# Designing a nanobody against TusD

The target is the sulfurtransferase complex subunit TusD from Buchnera aphidicola.

Target sequence: MIYTIIIKGSSCGTENSLSALFFSRALICKNKHKIKSIFFVSDGVLNANKFISPEINEYNLKKKWSIFSLTNKVKLNVCFSAALRRGIIGIKETCNIKILEGNLDIFFKISSLEKLSRHIKISDRVIQF

Starting nanobody, numbered sequentially along the chain: EVQLVESGGGLVQPGGSLTLSCAASGFTGSLDNLAWYRQAPGKKRELVAGVSLGGSTLYMDSVKGRFTISRDNAKNSVYLQMNSLRAEDTAVYYCAADIKTPYDDYEDYWGQGTLVTVSS

Structure prediction before any mutation:
């Protein structure tokens, strides 16, 4: 089965994003399922801010998402408008500014809600966190 | 046709160094994320290191401090400098590239692999 995973929960309440990561790992571990994309929307886009530091003894969820994405070739999509409203800036948004680095965490990608709609259309299941 | 061609593998003694190279060609879009993976005999393919379009790097703990990933966007190439090699680094090393499609989606492409053997 093909899944699209939507994440609305903010990084301040990491339980939603953590649950989504464990669910996604379990899907791929079974070898019967495929994840088309992971999509961060609304407050969920805050999960992609590379300057948010985990507390002592907290799980480094941003790094774990990046490892998951690269290991399993699953794209981490971040809604453009929601990201912009919350001050999440990718490298493309800094191209007109001299050598400024954005704060979008590594391997996350700015994407549109149109792409989310396309990925939902081809998915058998859509799971929201 | 998109092609990723690895080179630089070989036999090396423990503590030695190798540089792996991977050149991408045959695509019409742009390279995005680039990464190196490895697969030891009887094991699953595992991530080694990744580098984003903006140059940010990610290393697995097993190689951090010993391996360095870099990219040359003008040459559409990614490199893996491997220092202080150990027997457990013996594997086939694969590069992979994330290439943007015309429909603002991404497709993954893999190289054929290059063998690295660390043996005394």
């Amino acid at each position: 089965m093909i899944y699209t995973i939507i994440i609305k929960g903010s990084s301040c309440g990491t339980e939603n994003s953590l649950s989504a990561l464990f669910f996604s790992r379990a899907l791929i571990c079974k070898n019967k399922h495929k994840i088309k994309s992971i999509f961060f929307v609304s407050d969920g886009v805050l999960n992609a801010n590379k300057f948010i530091s985990p507390e002592i003894n907290e799980y480094n969820l941003k790094k774990k998402w990046s490892i998951f994405s690269l290991t399993n070739k699953v794209k981490l999509n971040v809604c453009f408008s929601a990201a912009l409203r919350r001050g999440i800036i990718g490298i493309k948004e800094t191209c007109n500014i001299k050598i400024l680095e954005g704060n979008l965490d590594i391997f996350f990608k700015i994407s549109s809600l149109e792409k989310l709609s396309r990925h939902i259309k081809i998915s058998d299941r859509v799971i929201q966190f | 046709e998109v092609q990723l061609v690895e080179s630089g593998g070989g036999l090396v003694q423990p503590g030695g160094s190798l540089t792996l190279s991977c050149a991408a060609s045959g695509f019409t879009g742009s390279l995005d994320n680039l990464a190196w993976y490895r697969q030891a005999p009887g094991k699953k393919r595992e991530l080694v290191a990744g580098v984003s379009l903006g140059g940010s790097t990610l290393y697995m703990d097993s190689v951090k401090g010993r391996f360095t990933i870099s990219r040359d966007n003008a040459k559409n190439s990614v490199y893996l400098q491997m220092n202080s090699l150990r027997a457990e680094d013996t594997a086939v090393y694969y590069c992979a590239a994330d290439i943007k499609t015309p429909y603002d989606d991404y497709e993954d492409y893999w190289g054929q692999g290059t063998l690295v053997t660390v043996s005394s």

Every structure and every verdict on binding here is a computed prediction, not a measurement.

## Design 1

What happens with Y to D at position 106, in the binder's CDR3?

Prediction: The substitution is tolerated, and the starting design remains the incumbent. Like the tyrosine, the aspartate lies against target K75 and K109, and it adds a salt bridge to K109. That bridge may only repay the loss of the ring's broad surface.

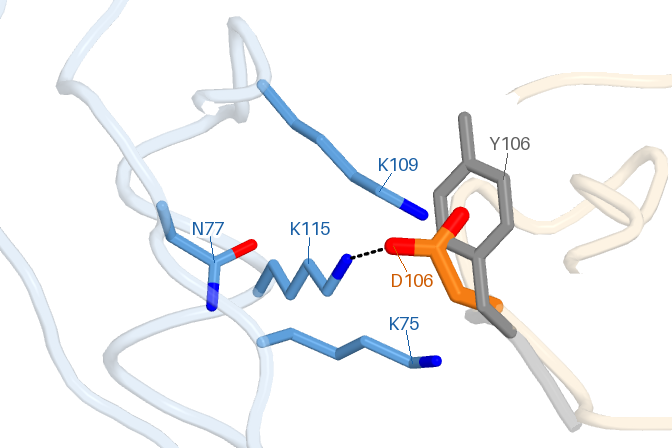
Y to D at position 106 near target K75, N77, K109 and K115, with the old side chain gray, the new one orange and target residues blue. These views use one predicted model apiece and draw its polar contacts as dashes; the text counts only contacts that most of the models share.

## Design 2

How does T to P at position 57, in CDR2, fare?

Prediction: It ranks better and becomes the incumbent. Either residue only grazes target I106, while binder Y37 and D98 lose packing against target L70 and K75, respectively. The contacts do not explain the gain; perhaps proline steadies a useful backbone shape.

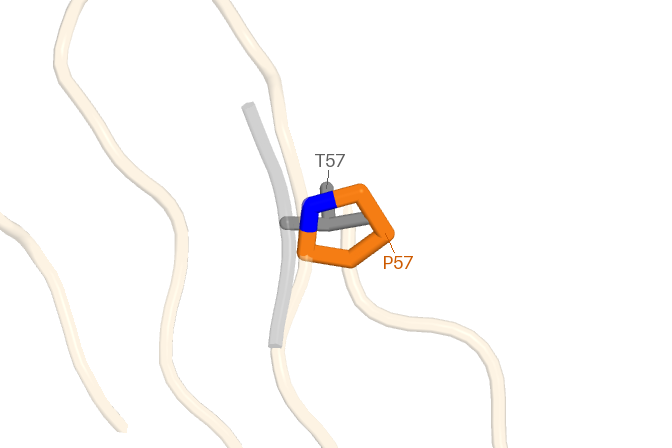
T to P at position 57, with no target residue near enough to draw.

## Design 3

What follows from D to Y at position 98, in CDR3?

Prediction: The design ranks far worse. Binder D98 forms salt bridges with target K75 and K109, and with tyrosine the nanobody cannot be placed reliably. A bulky, neutral ring is probably a poor replacement for a charge between two lysines.

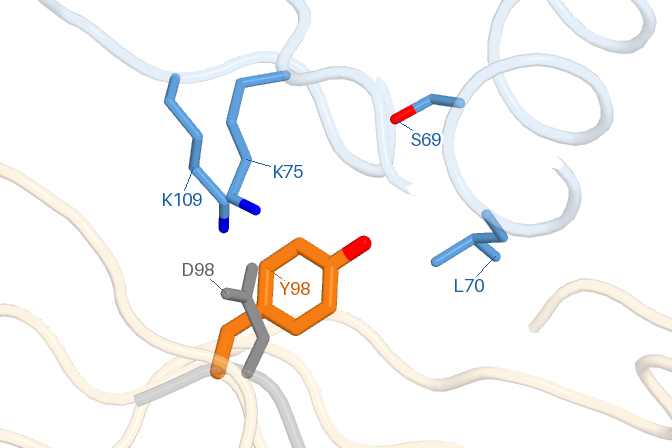
D to Y at position 98, with target S69, L70, K75 and K109.

## Design 4

What about D to T at position 32, in CDR1, together with S to K at position 56, in CDR2?

Prediction: The pair is predicted to be severely damaging. In the incumbent, D32 pairs with target K109 and S56 rests against target I106; the variant has no dependable binding mode. Removing an acid and adding a base may both be unwelcome on this lysine-rich surface, but their effects cannot be separated.

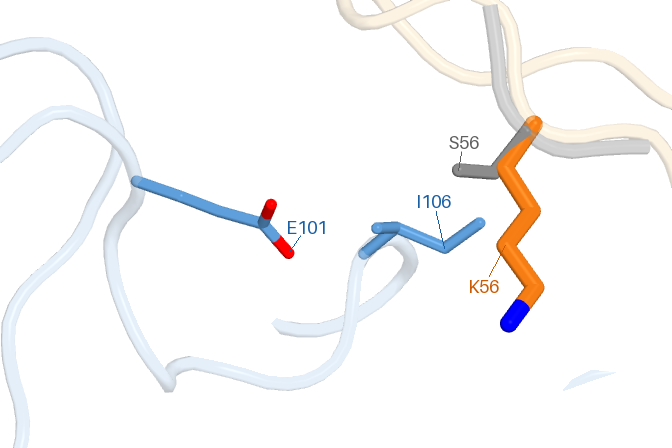
S to K at position 56, with target E101 and I106.

## Design 5

Does S to Q at position 56 make a difference?

Prediction: The ranking hardly moves, so serine stays. Glutamine meets target I106 just as serine does, and its extra length finds no new partner.

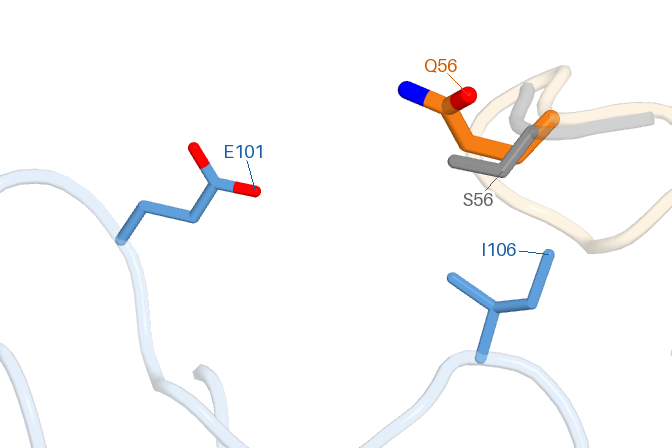
S to Q at position 56, with target E101 and I106.

## Design 6

What does N to D at position 33, in CDR1, do?

Prediction: The modelled interaction gets stronger, and D33 joins P57 in the incumbent. Aspartate keeps the asparagine's contact with target F107 and adds salt bridges to target K75 and K109. The two side chains are nearly the same shape, so charge is the likely cause.

Nearby, binder D98 gains a bridge to target K73 and packing against K75, while binder D108 loses its bridge to K75.

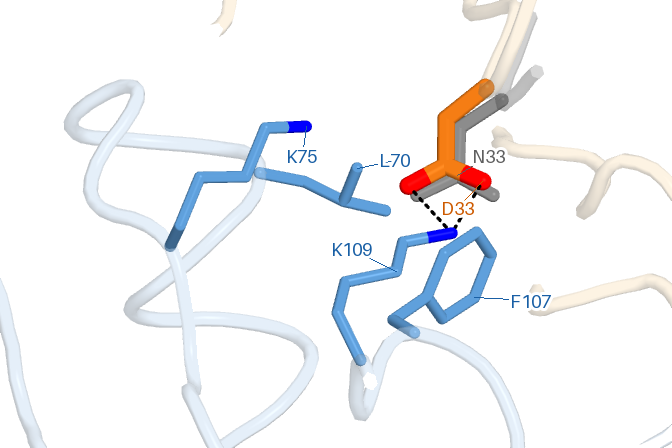
N to D at position 33, with target L70, K75, F107 and K109.

## Design 7

Where does P to L at position 57 leave the design?

Prediction: It ranks worse, and proline is kept. Leucine also just brushes target I106, and an added contact between binder L58 and target K63 does not account for the decline. Proline has outranked both threonine and leucine, which suggests that backbone restraint matters here.

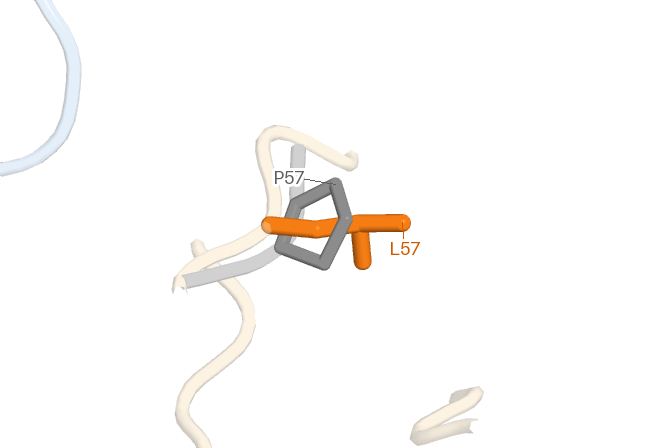
P to L at position 57, with no target residue within drawing range.

## Design 8

How does the interface respond to L to Y at position 58, in CDR2?

Prediction: Predicted affinity is much lower. Binder L58 nestles against target S66, I67 and F107, whereas tyrosine yields no convincing complex. The longer, rigid ring may not fit the space that leucine fills.

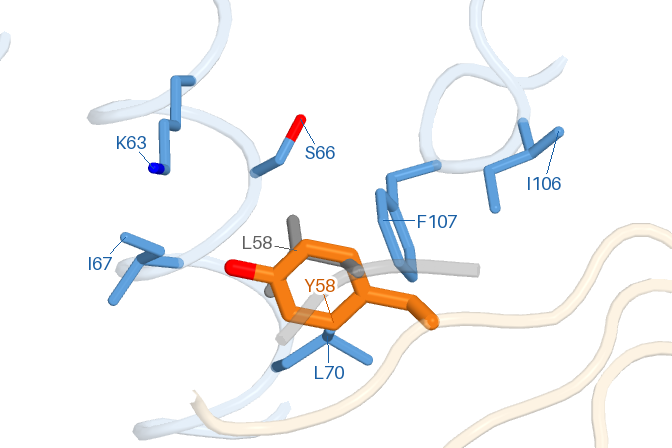
L to Y at position 58, with target K63, S66, I67, L70, I106 and F107.

## Design 9

What comes of D to F at position 33?

Prediction: This ranks far below the incumbent. Binder D33 bridges target K75 and K109 while touching F107; with phenylalanine, no reliable arrangement emerges. A ring could in principle stack on F107, but it cannot replace the salt bridges and may crowd the site.

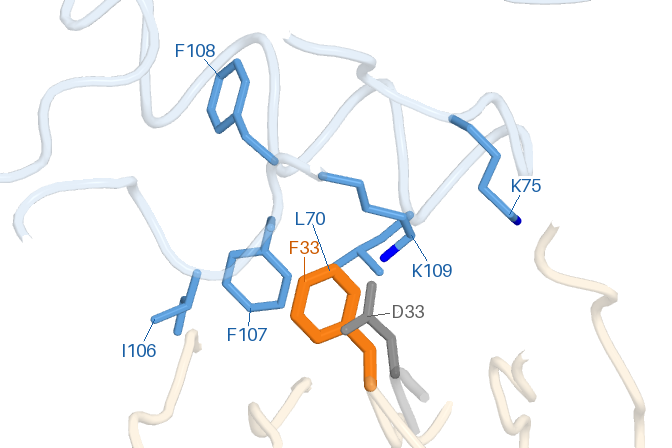
D to F at position 33, with target L70, K75, I106, F107, F108 and K109.

## Design 10

What is the effect of S to D at position 52, in CDR2?

Prediction: It is tolerated, without displacing the incumbent. Serine touches target F107, and aspartate reaches I106 as well, while binder L58 picks up target K63. The new charge forms no salt bridge, which may be why the extra contact brings no clear gain.

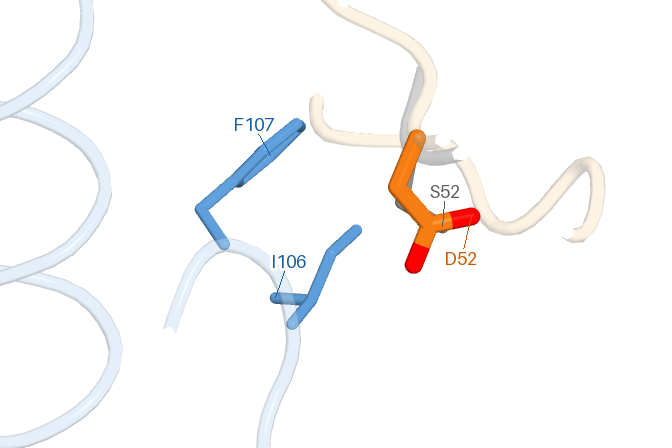
S to D at position 52, with target I106 and F107.

## Design 11

Does Y to R at position 59, in CDR2, shift the ranking?

Prediction: The two designs rank about level, and tyrosine stays. Binder Y59 only skims target K63, and arginine has no lasting partner. Binder L58 loses touch with target S66, at no evident cost.

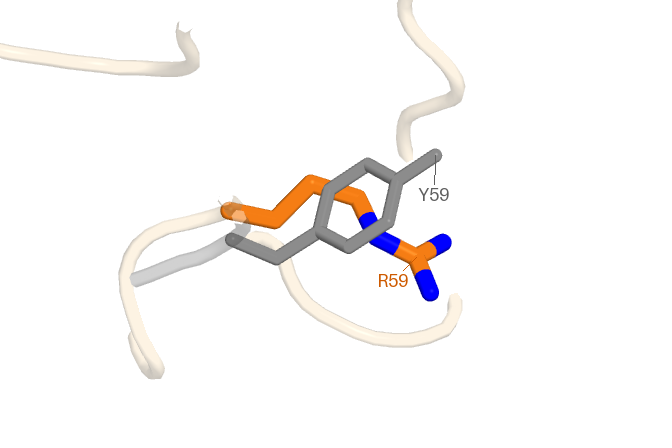
Y to R at position 59, with no target residue close enough to show.

## Design 12

What happens with S to I at position 52?

Prediction: The modelled interaction gets much weaker. Serine sits against target F107, but with isoleucine the binder's placement becomes uncertain. Since aspartate is tolerated here, the trouble may be isoleucine's branching next to the backbone. A hydrophobic neighbor does not guarantee room for a hydrophobic side chain.

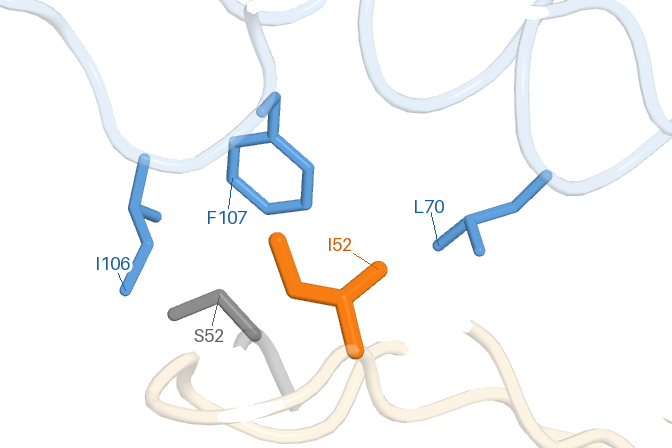
S to I at position 52, with target L70, I106 and F107.

## Design 13

How does D to T at position 108, in CDR3, compare?

Prediction: Predicted affinity is essentially unchanged, and the incumbent stands. Both residues lean on target K73. Elsewhere, binder D32 gains a salt bridge to target K75, and binder Y37 settles against K73. Binder D108 has no salt bridge in the incumbent, so its charge seems dispensable.

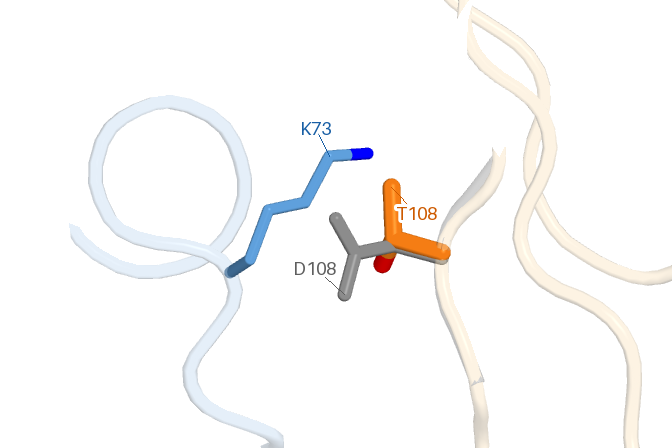
D to T at position 108, with target K73.

## Design 14

What about Y to Q at position 103, in CDR3?

Prediction: The design ranks much the same and is not carried forward. A backbone hydrogen bond from binder Y103 to target R118 gives way to a glancing contact. Neither that bond nor the ring appears decisive.

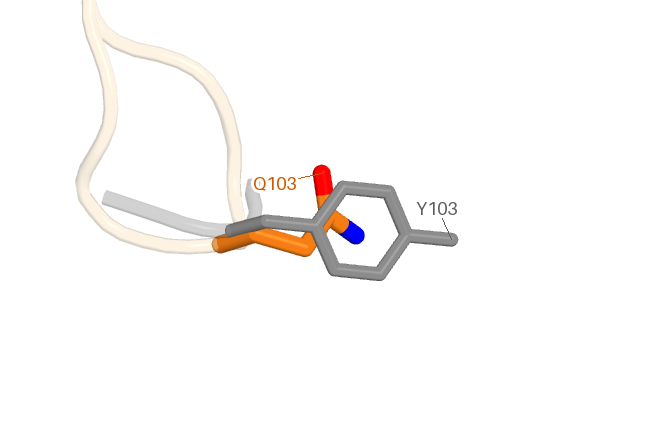
Y to Q at position 103, with no target residue near enough to draw.

## Design 15

What do S to N at position 52 and G to Y at position 54 do together in CDR2?

Prediction: The pair is predicted to be advantageous, and both enter the incumbent. Binder N52 keeps the contact with target F107, adds packing against I106 and hydrogen-bonds to the I106 backbone. Binder Y54 reaches target I91, where glycine had no steady partner. Binder D32 also gains a bridge to target K75, while binder L58 leaves target S66.

An amide can donate a hydrogen bond that aspartate cannot, and a ring can cover exposed hydrophobic surface. Either could help, and neither substitution is tested alone.

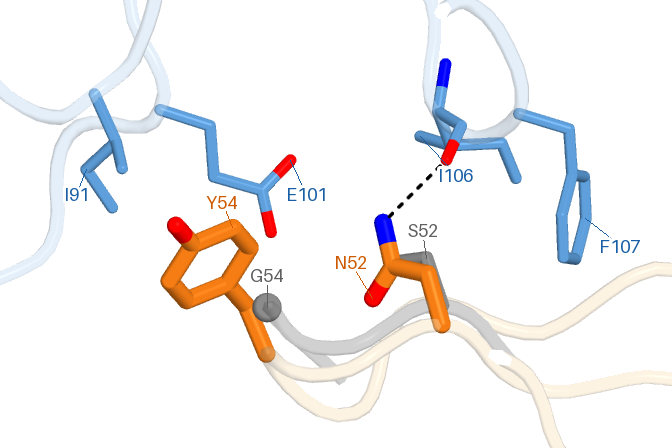
S to N at position 52 and G to Y at position 54, with target I91, E101, I106 and F107.

## Design 16

What results from G to M at position 50, in CDR2, combined with Y to D at position 106?

Prediction: The combination ranks far worse. In the incumbent, G50 lightly touches target L70 and F107, and Y106 lies against target K75; the variant finds no trustworthy fit. Aspartate at 106 is tolerated in design 1, so crowding by methionine is the likelier cause, although the binder has changed since that comparison.

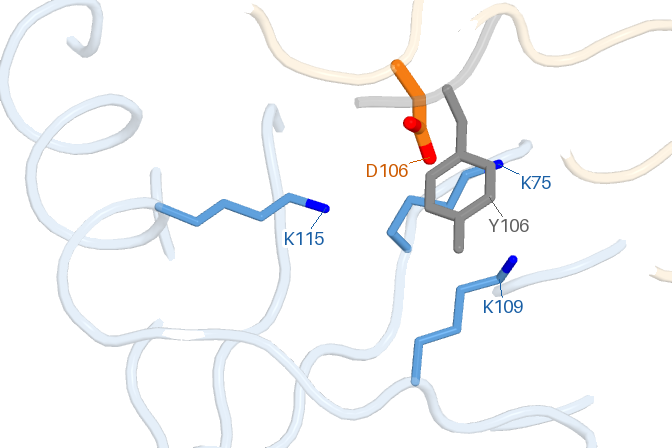
Y to D at position 106, with target K75, K109 and K115.

## Design 17

How do D to M at position 33 and S to Y at position 56 fare together?

Prediction: Predicted affinity is far lower. Binder M33 touches target L70 and F107 but gives up the bridges to K75 and K109, while binder Y56 keeps serine's contact with target I106.

Binder D108 gains bridges to target K73 and K75, and binder L58 meets target L70. Against that, binder D32 loses its bridge to target K75, Y37 its hydrogen bond to target K73, and N52 its packing against target I106. The missing charge at 33 is a plausible cause, consistent with designs 6 and 9, but the tyrosine may contribute.

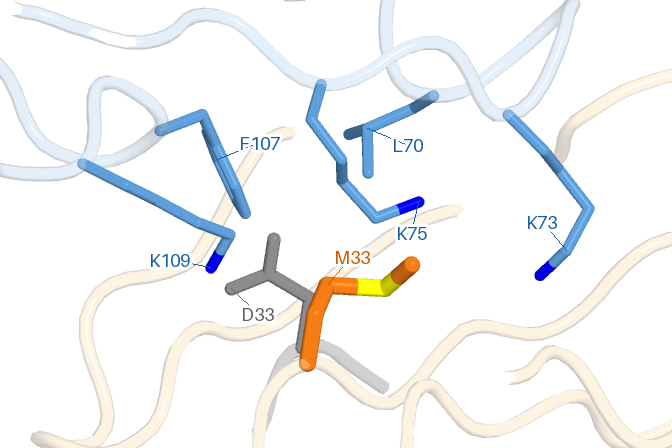
D to M at position 33, with target L70, K73, K75, F107 and K109.

## What does TusD want from a binder?

The best overall is design 15, which ranks far better than the start and has a confidently predicted interface. It carries N to D at position 33, S to N at position 52, G to Y at position 54 and T to P at position 57.

Final sequence: EVQLVESGGGLVQPGGSLTLSCAASGFTGSLDDLAWYRQAPGKKRELVAGVNLYGSPLYMDSVKGRFTISRDNAKNSVYLQMNSLRAEDTAVYYCAADIKTPYDDYEDYWGQGTLVTVSS

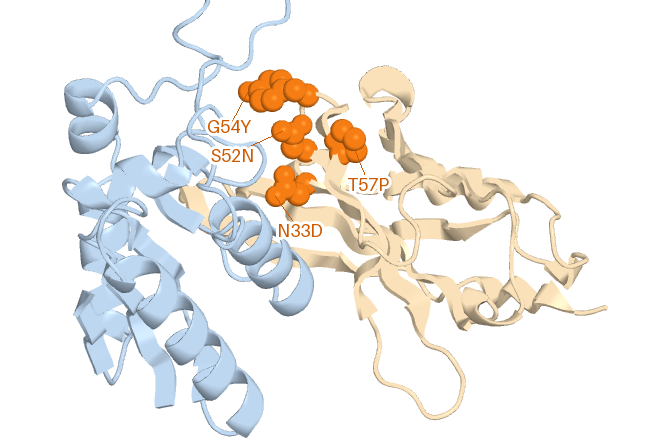
The final complex, with the target pale blue, the binder pale orange and side chains that differ from the start as orange spheres.

The predictions favor short acidic side chains facing the target's lysines. Binder D32 and D33 pair with target K75 and K109, and binder D98 with target K73 and K75. Binder D61, D104 and D105 add bridges to target K63, K115 and R118, respectively, though no substitution tests them. Placement matters, since an extra acid at binder position 52 or 106 brings no clear gain.

Around target I91, I106 and F107, the predictions favor the binder's N52 amide together with the Y54 ring, and proline at 57. Leucine suits binder position 58, between target I67 and F107. The untested framework residues Y37, L47, M60 and W110 cover target I67, L70 and K73.

Binder positions 56, 59, 103 and 108 each tolerate a polar replacement. The predictions argue against trading the acids at 33 or 98 for large neutral residues, against isoleucine at 52 or tyrosine at 58, and, less certainly, against bulk at 50.